Scientist: What surface does this nanobody cover on its target, a GntR family transcriptional regulator from Gammaproteobacteria?

Colleague: A patch of helices and adjoining loops, mixing hydrophobic side chains with polar and acidic ones. The structures are computed, not measured, as is every verdict on whether a change strengthens, weakens or maintains binding.

Scientist: The target sequence is: MTNLTITQIEEKLCAIIADVKRIASNDVSLNANDDFINKYHLTSMDAVSLSVRISEDFGFGFGQEAEDIDGLASFGSLTQLIQKRVA

The starting nanobody is: EVQLVESGGGLVQAGGSLRLSCVASGIDVETRILAWYRQPPGNERDWVATILLTYIAYADSVKGRFTVSRDNAKNTLYLQMNSLEPEDTATYYCWDKKSGIWGQGTLVTVSS

Modelled complex:
Amino acid sequence: MTNLTITQIEEKLCAIIADVKRIASNDVSLNANDDFINKYHLTSMDAVSLSVRISEDFGFGFGQEAEDIDGLASFGSLTQLIQKRVA
Amino acid sequence: EVQLVESGGGLVQAGGSLRLSCVASGIDVETRILAWYRQPPGNERDWVATILLTYIAYADSVKGRFTVSRDNAKNTLYLQMNSLEPEDTATYYCWDKKSGIWGQGTLVTVSS
């Protein structure tokens, strides 16, 4: 797997969230503690797109495990989960 | 401010079914990480299932028998329990991850 840094994962995630919500990447601003699902009003349909994009962009299956769901609690917890999976 | 109230527990014969409800206030059940846990008599609380948006995960011991769902209009989370076994006897709790608040629990007793 590629040697992704935390910052690279964060940048990819912000781009994914922007694409899922159909807004510009520069309009996505997230800190580790942010609840991005509520901040950007992600719906159940957005959740489907999100899991597809995470799976494709990072190269692992996302969305079926309890750990995946717990990772969605905040931007930081999701970044940490992805780092763990691509290590 | 966050309140979770479980109901629907009772005595049921092995092989039977029950549906548990968890009525929430102070949160939106659609956008929260919510979970069902159970505590068998004399044991620790065991994870049963977690839900957020369309994401759902189940403990292996209940997969295929239990189904989580919600009714967003009633702000209610459900646990449909089928093919119940005596080992499913427990107090069932719903839980909101963000607040850490638990419901008071509803007792399910499965007799052989």

Numbering runs sequentially along each chain, not by an antibody scheme. Each mutant is compared with the parent sequence, the best design so far. What do T31A and I33M do?

Colleague: Predicted binding is greatly reduced. In the binder's CDR1, Thr31 hydrogen-bonds to target Asn38, and Ile33 rests against target Ile69 and Ala73. Alanine lacks the hydroxyl and methionine changes the shape, but the mutant has no reliable pose to show which matters.

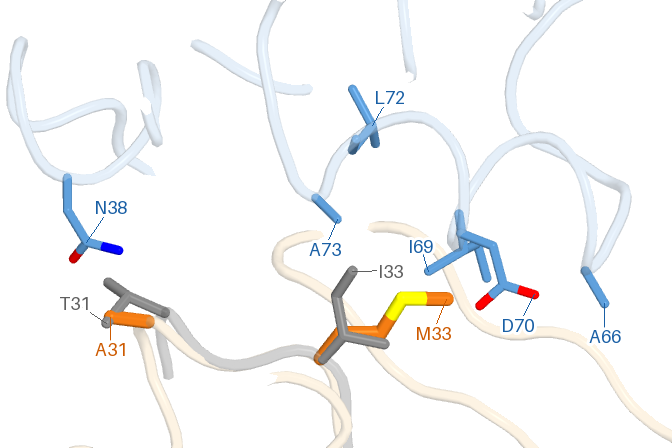
T31A and I33M overlaid on the parent's pose near target Asn38, Ile69 and Ala73, with old side chains gray, new ones orange and target residues blue. These views use one predicted model apiece and draw its polar contacts as dashes; only those that persist from model to model count as bonds in the text.

Scientist: And T31S with Y55W?

Colleague: That comes out ahead in the prediction, and both are carried forward. Ser31 keeps the hydrogen bond to target Asn38 and adds one through the backbone. In CDR2, Tyr55 lies among target Ala47, Ser51, Phe62, Gly63, Ile69 and Leu72. Tryptophan trades its bond to the Ala47 backbone for one to Ser51, and also reaches target Ile37 and Leu50, while binder Leu52 loses Ile37. The larger ring may fill this hydrophobic hollow better, though either mutation could be responsible.

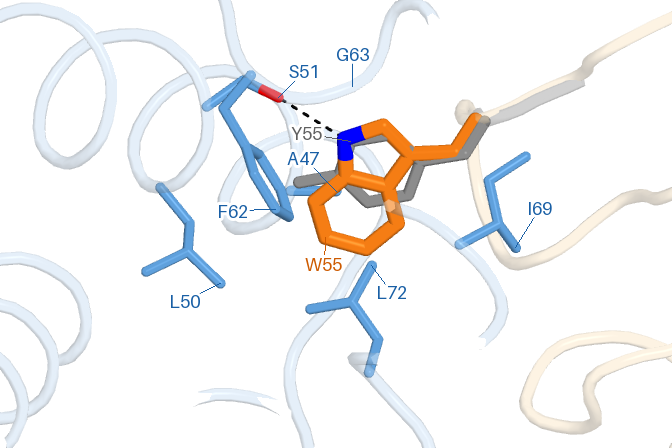
Y55W among target Ala47, Leu50, Ser51, Phe62, Ile69 and Leu72.

Scientist: What about L52N and I56S?

Colleague: They are expected to hurt badly, and no dependable pose emerges. Binder Leu52 contacts target Leu72, while Ile56 only grazes target Ile69. Polar replacements probably suit these greasy neighbours poorly.

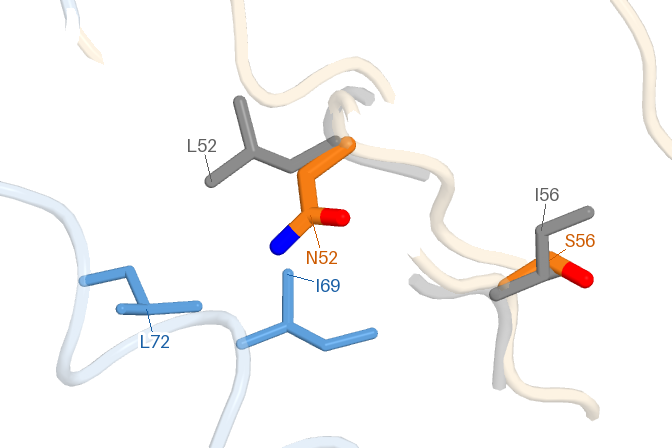
L52N and I56S overlaid on the parent's pose beside target Ile69 and Leu72.

Scientist: L53V by itself?

Colleague: The modelled interaction gets much weaker. Binder Leu53 nestles against target Ile37, Leu42, Thr43 and Ala47. Valine is shorter and branches nearer the backbone, so it may not reach them, although its placement is uncertain.

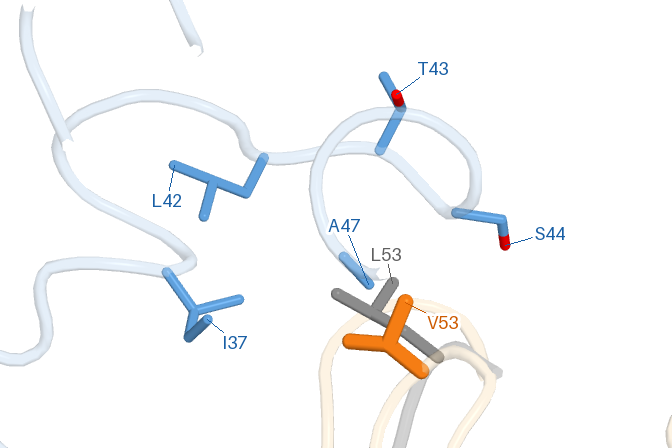
L53V overlaid on the parent's pose near target Ile37, Leu42, Thr43 and Ala47.

Scientist: How do S31N and L52F fare?

Colleague: They fall far behind in the prediction, without a trustworthy pose. Asparagine could disturb Ser31's bonds to target Asn38, or phenylalanine could crowd the spot where Leu52 meets target Leu72.

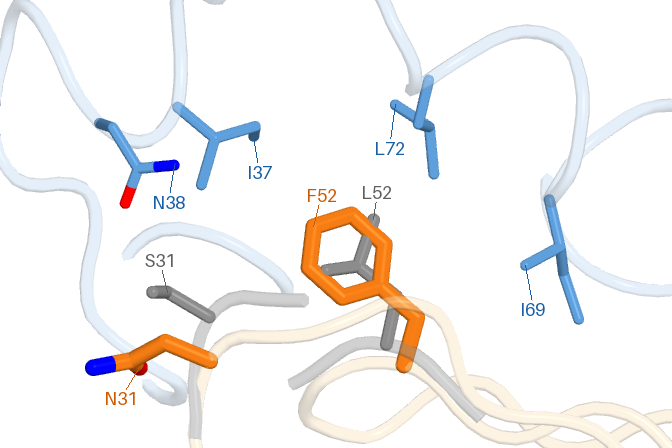
S31N and L52F near target Ile37, Asn38 and Leu72.

Scientist: Take T54G with A57G.

Colleague: The pair is predicted to be very damaging. Binder Thr54 touches target Ser44, and Ala57 touches target Ala66. Glycines remove those side chains and may loosen CDR2, but the complex is too uncertain to tell.

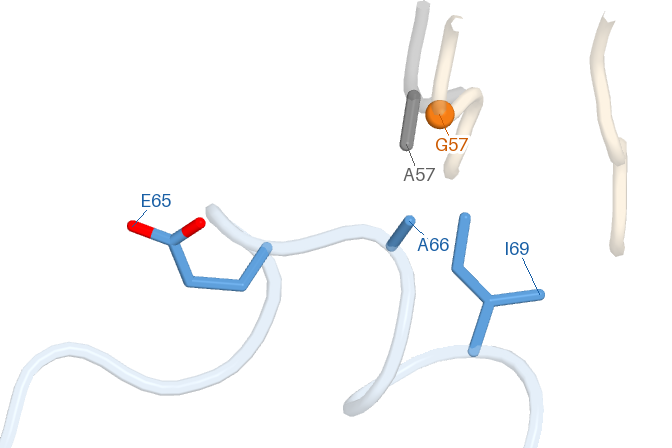
A57G beside target Glu65, Ala66 and Ile69.

Scientist: What does T50L do?

Colleague: Predicted binding drops sharply. Binder Thr50 sits against target Ile69, close to the acidic Asp70. Leucine has no convincing pose; perhaps a wholly nonpolar side chain fits this partly polar spot badly.

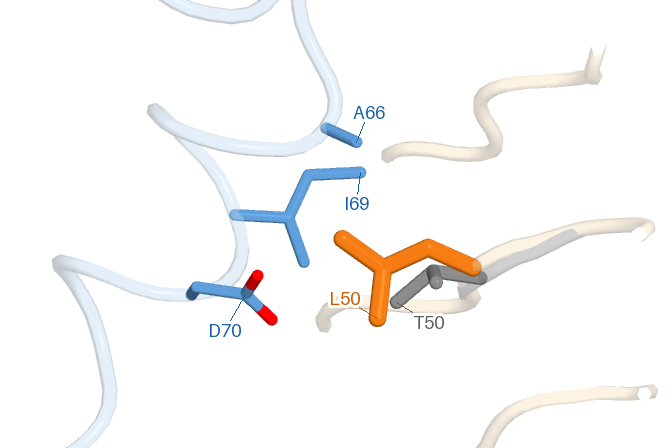
T50L overlaid on the parent's pose near target Ala66, Ile69 and Asp70.

Scientist: And K97R with K98N, in CDR3?

Colleague: The modelled interaction is far weaker. Arg97 adds a salt bridge to target Asp70, which lysine simply lay against, but Asn98 gives up Lys98's salt bridge to target Asp35. Target Ile37 also swaps its contact with binder Trp55 for one with Leu52. Losing the charge at 98 may outweigh the gain, though neither mutation is isolated.

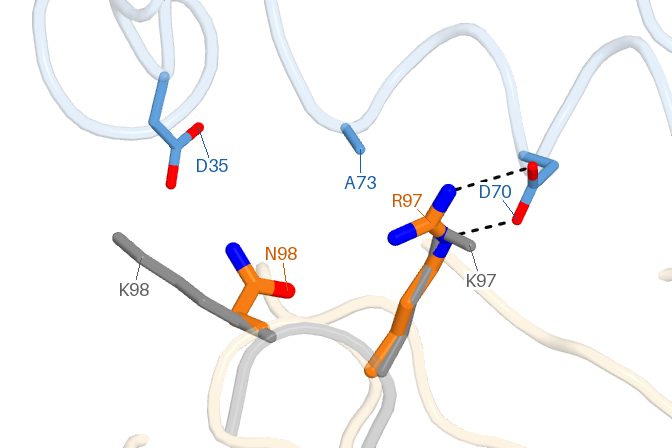
K97R and K98N near target Asp35, Asp70 and Ala73.

Scientist: What about I56V?

Colleague: It is predicted to be tolerated, with essentially no change, and the parent sequence stays. Both side chains merely brush target Ile69, so one carbon fewer probably matters little.

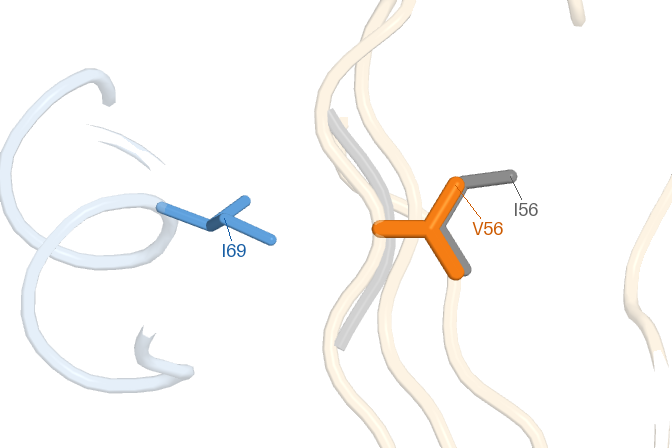
I56V beside target Ile69.

Scientist: T50Q and T54I?

Colleague: Predicted binding is improved, and both join the parent sequence. Gln50 keeps threonine's contact with target Ile69, and its longer, polar side chain hydrogen-bonds to target Asp70 and the Ala66 backbone. Ile54 extends threonine's contact with target Ser44 to the nonpolar Ala47 and Val48, although binder Leu53 loses target Thr43. Either mutation could account for the gain.

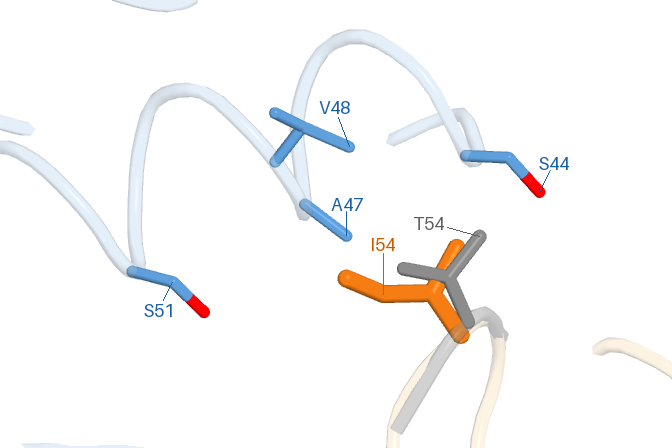
T54I against target Ser44, Ala47 and Val48.

Scientist: How about I33V with L53G?

Colleague: That is expected to hurt greatly, and the pose becomes unreliable. Both shrink hydrophobic side chains, plausibly leaving gaps where Ile33 meets target Ile69 and Ala73 and where Leu53 meets target Ile37 and Ala47.

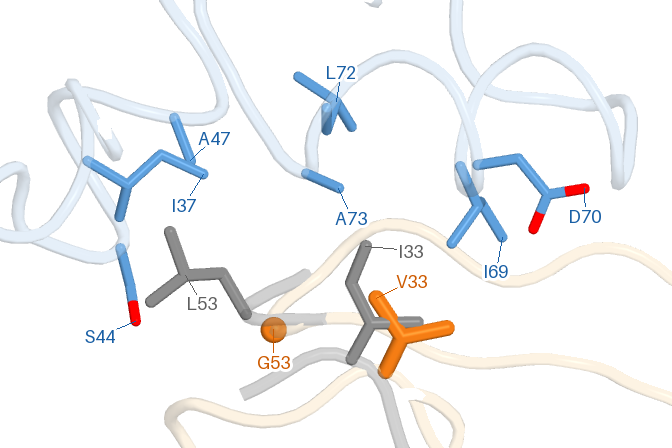
I33V and L53G near target Ile37, Ala47, Ile69 and Ala73.

Scientist: And Q50T with W55F?

Colleague: The mutant comes out behind in the prediction. Thr50 retains target Ile69 but neither of glutamine's hydrogen bonds. Phe55 still occupies the hollow, yet misses target Ile37 and Leu50 and cannot hydrogen-bond to Ser51. Both losses may contribute.

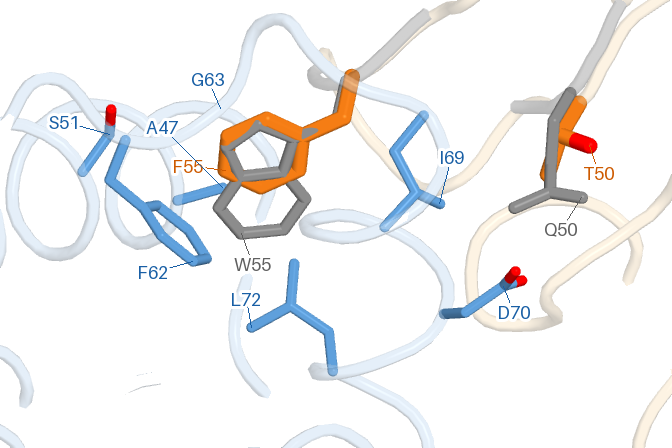
Q50T and W55F near target Ser51, Phe62, Ile69 and Asp70.

Scientist: What happens with V29A?

Colleague: It is predicted to be advantageous and is kept. Neither side chain at this CDR1 position contacts the target consistently, and binder Ile54 even loses target Val48, so the contacts don't explain the result.

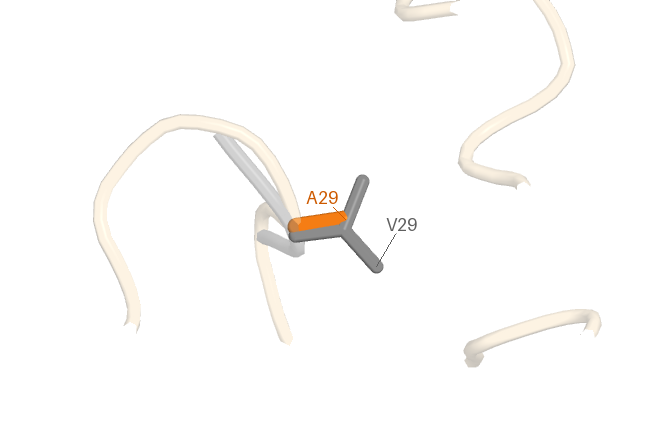
V29A, with no target residue close enough to draw.

Scientist: L53Y and K97E?

Colleague: Predicted binding is severely reduced, with no credible pose. In this parent sequence Lys97 forms a salt bridge with target Asp70, which glutamate would probably repel. Tyrosine may also be too bulky for Leu53's place against target Ile37 and Ala47.

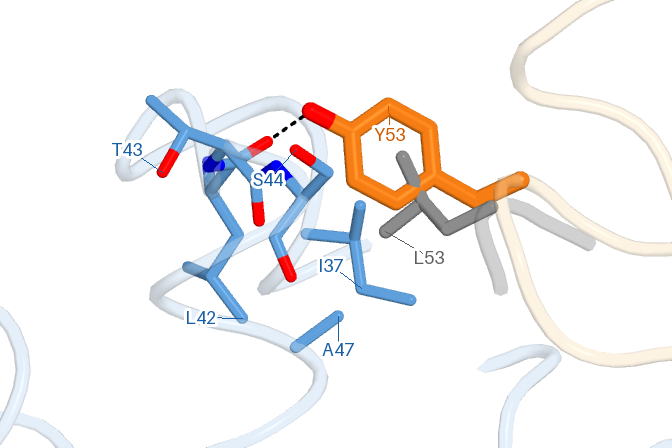
L53Y near target Ile37, Thr43 and Ala47.

Scientist: What about E30G with I54K?

Colleague: The modelled interaction weakens greatly. Glycine loses the hydrogen bond from binder Glu30 to target Ser44. Lys54 still touches Ser44 but lacks isoleucine's contact with target Ala47, perhaps because a charged side chain suits that surface poorly.

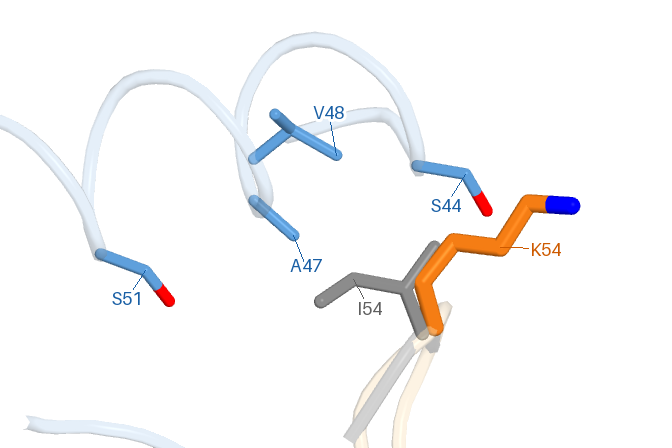
I54K near target Ser44, Ala47 and Val48.

Scientist: And S31T with L53M?

Colleague: They are expected to help, and both are carried forward. Thr31 gives up serine's backbone bond but keeps the other to target Asn38, and gains contact with target Ile37. Met53 holds leucine's contacts with Ile37 and Ala47 and reaches target Thr43, while binder Ile54 regains target Val48. Flexible methionine may mould to this surface, but the credit can't be divided.

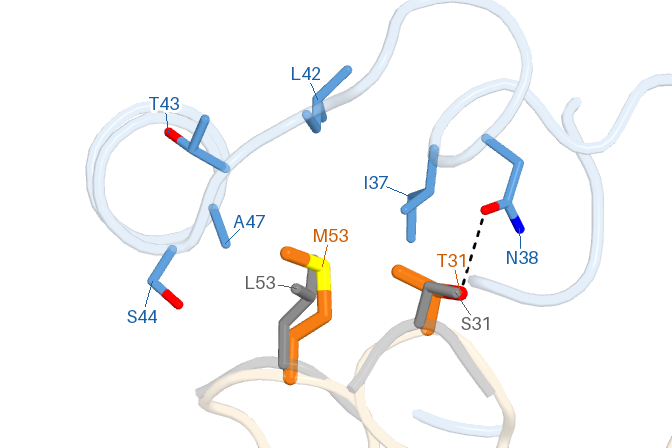
S31T and L53M near target Ile37, Asn38, Thr43 and Ala47.

Scientist: How do I33P and K97L compare?

Colleague: They land far behind in the prediction. Pro33 loses isoleucine's hold on target Ile69 and Ala73, and Leu97 cannot form the salt bridge to target Asp70. Binder Leu52 gains Ile69, but Gln50 loses its bond to the target's Ala66 backbone.

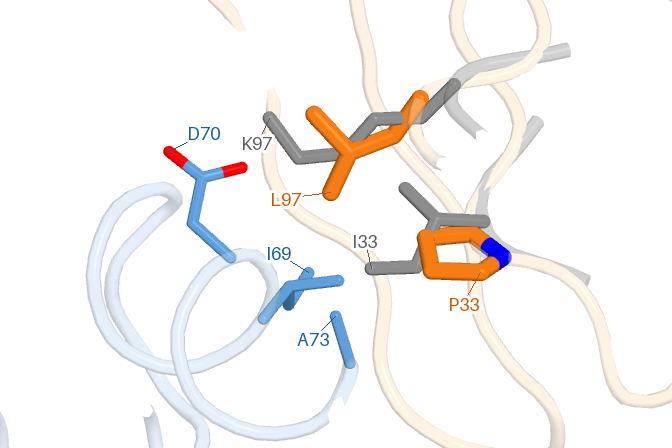
I33P and K97L near target Ile69, Asp70 and Ala73.

Scientist: E30L with I33D?

Colleague: That is predicted to be highly damaging. Leu30 cannot replace glutamate's hydrogen bond to target Ser44. Asp33 trades hydrophobic packing for a negative charge near target Asp70, a likely repulsion. Again binder Leu52 picks up target Ile69, and Gln50 loses its bond to target Ala66.

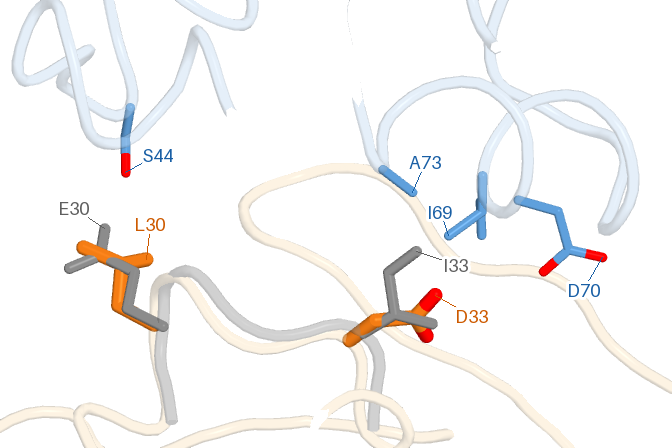
E30L and I33D near target Ser44, Ile69 and Asp70.

Scientist: And Q50Y with L52V?

Colleague: Predicted binding falls steeply. Tyr50 lies against target Ala66, Ile69 and Asp70 and still bonds to Asp70, but not to the Ala66 backbone. Val52 only skims target Leu72, which leucine packed against. Binder Ile33 gains Leu72, and Trp55 leans on target Ser51 and loses Leu50. A bigger side chain beside a smaller one may distort the fit.

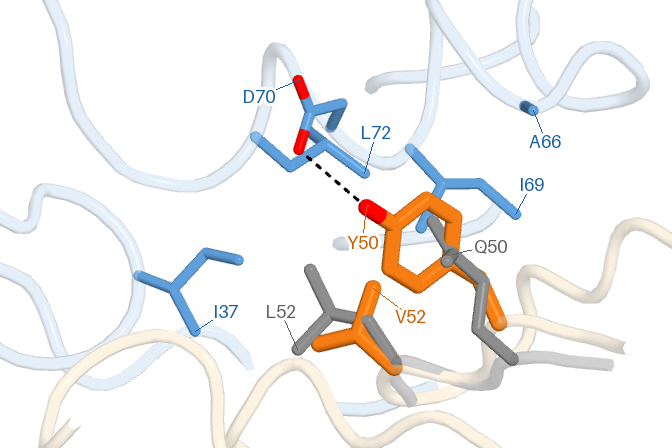
Q50Y and L52V near target Ala66, Ile69, Asp70 and Leu72.

Scientist: Which design is best overall?

Colleague: The one carrying V29A, T50Q, L53M, T54I and Y55W, with position 31 back to threonine. Its predicted binding is greatly improved over the start, and its interface is confidently modelled.

Its sequence is: EVQLVESGGGLVQAGGSLRLSCVASGIDAETRILAWYRQPPGNERDWVAQILMIWIAYADSVKGRFTVSRDNAKNTLYLQMNSLEPEDTATYYCWDKKSGIWGQGTLVTVSS

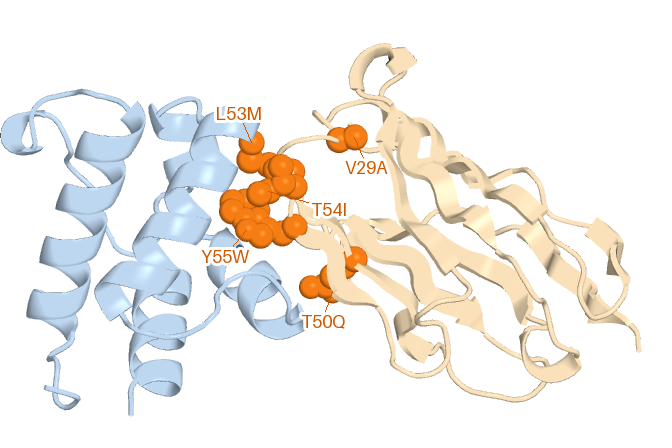
The final complex, with the target pale blue, the binder pale orange and side chains that differ from the start as orange spheres.

Scientist: So what does this target want from a binder?

Colleague: The predictions favor a hydrophobic centre, mostly from CDR2: Trp55 in the hollow by target Phe62, Ile69 and Leu72, flanked by Leu52, Met53 and Ile54, with Ile33 on target Ile69 and Ala73. Around it they favor polar partners: Gln50 for target Asp70 and the Ala66 backbone, Lys97 for Asp70, a small hydroxyl side chain at 31 for target Asn38, and Glu30 for target Ser44. Alanine is preferred to valine at binder position 29, for unclear reasons.

They argue against valine at 53 and leucine at 50. Less certainly, since those mutations come in pairs, they also disfavor acidic residues near target Asp70, losing binder Lys98, glycines in CDR2, and replacing binder Ile33 or Leu52.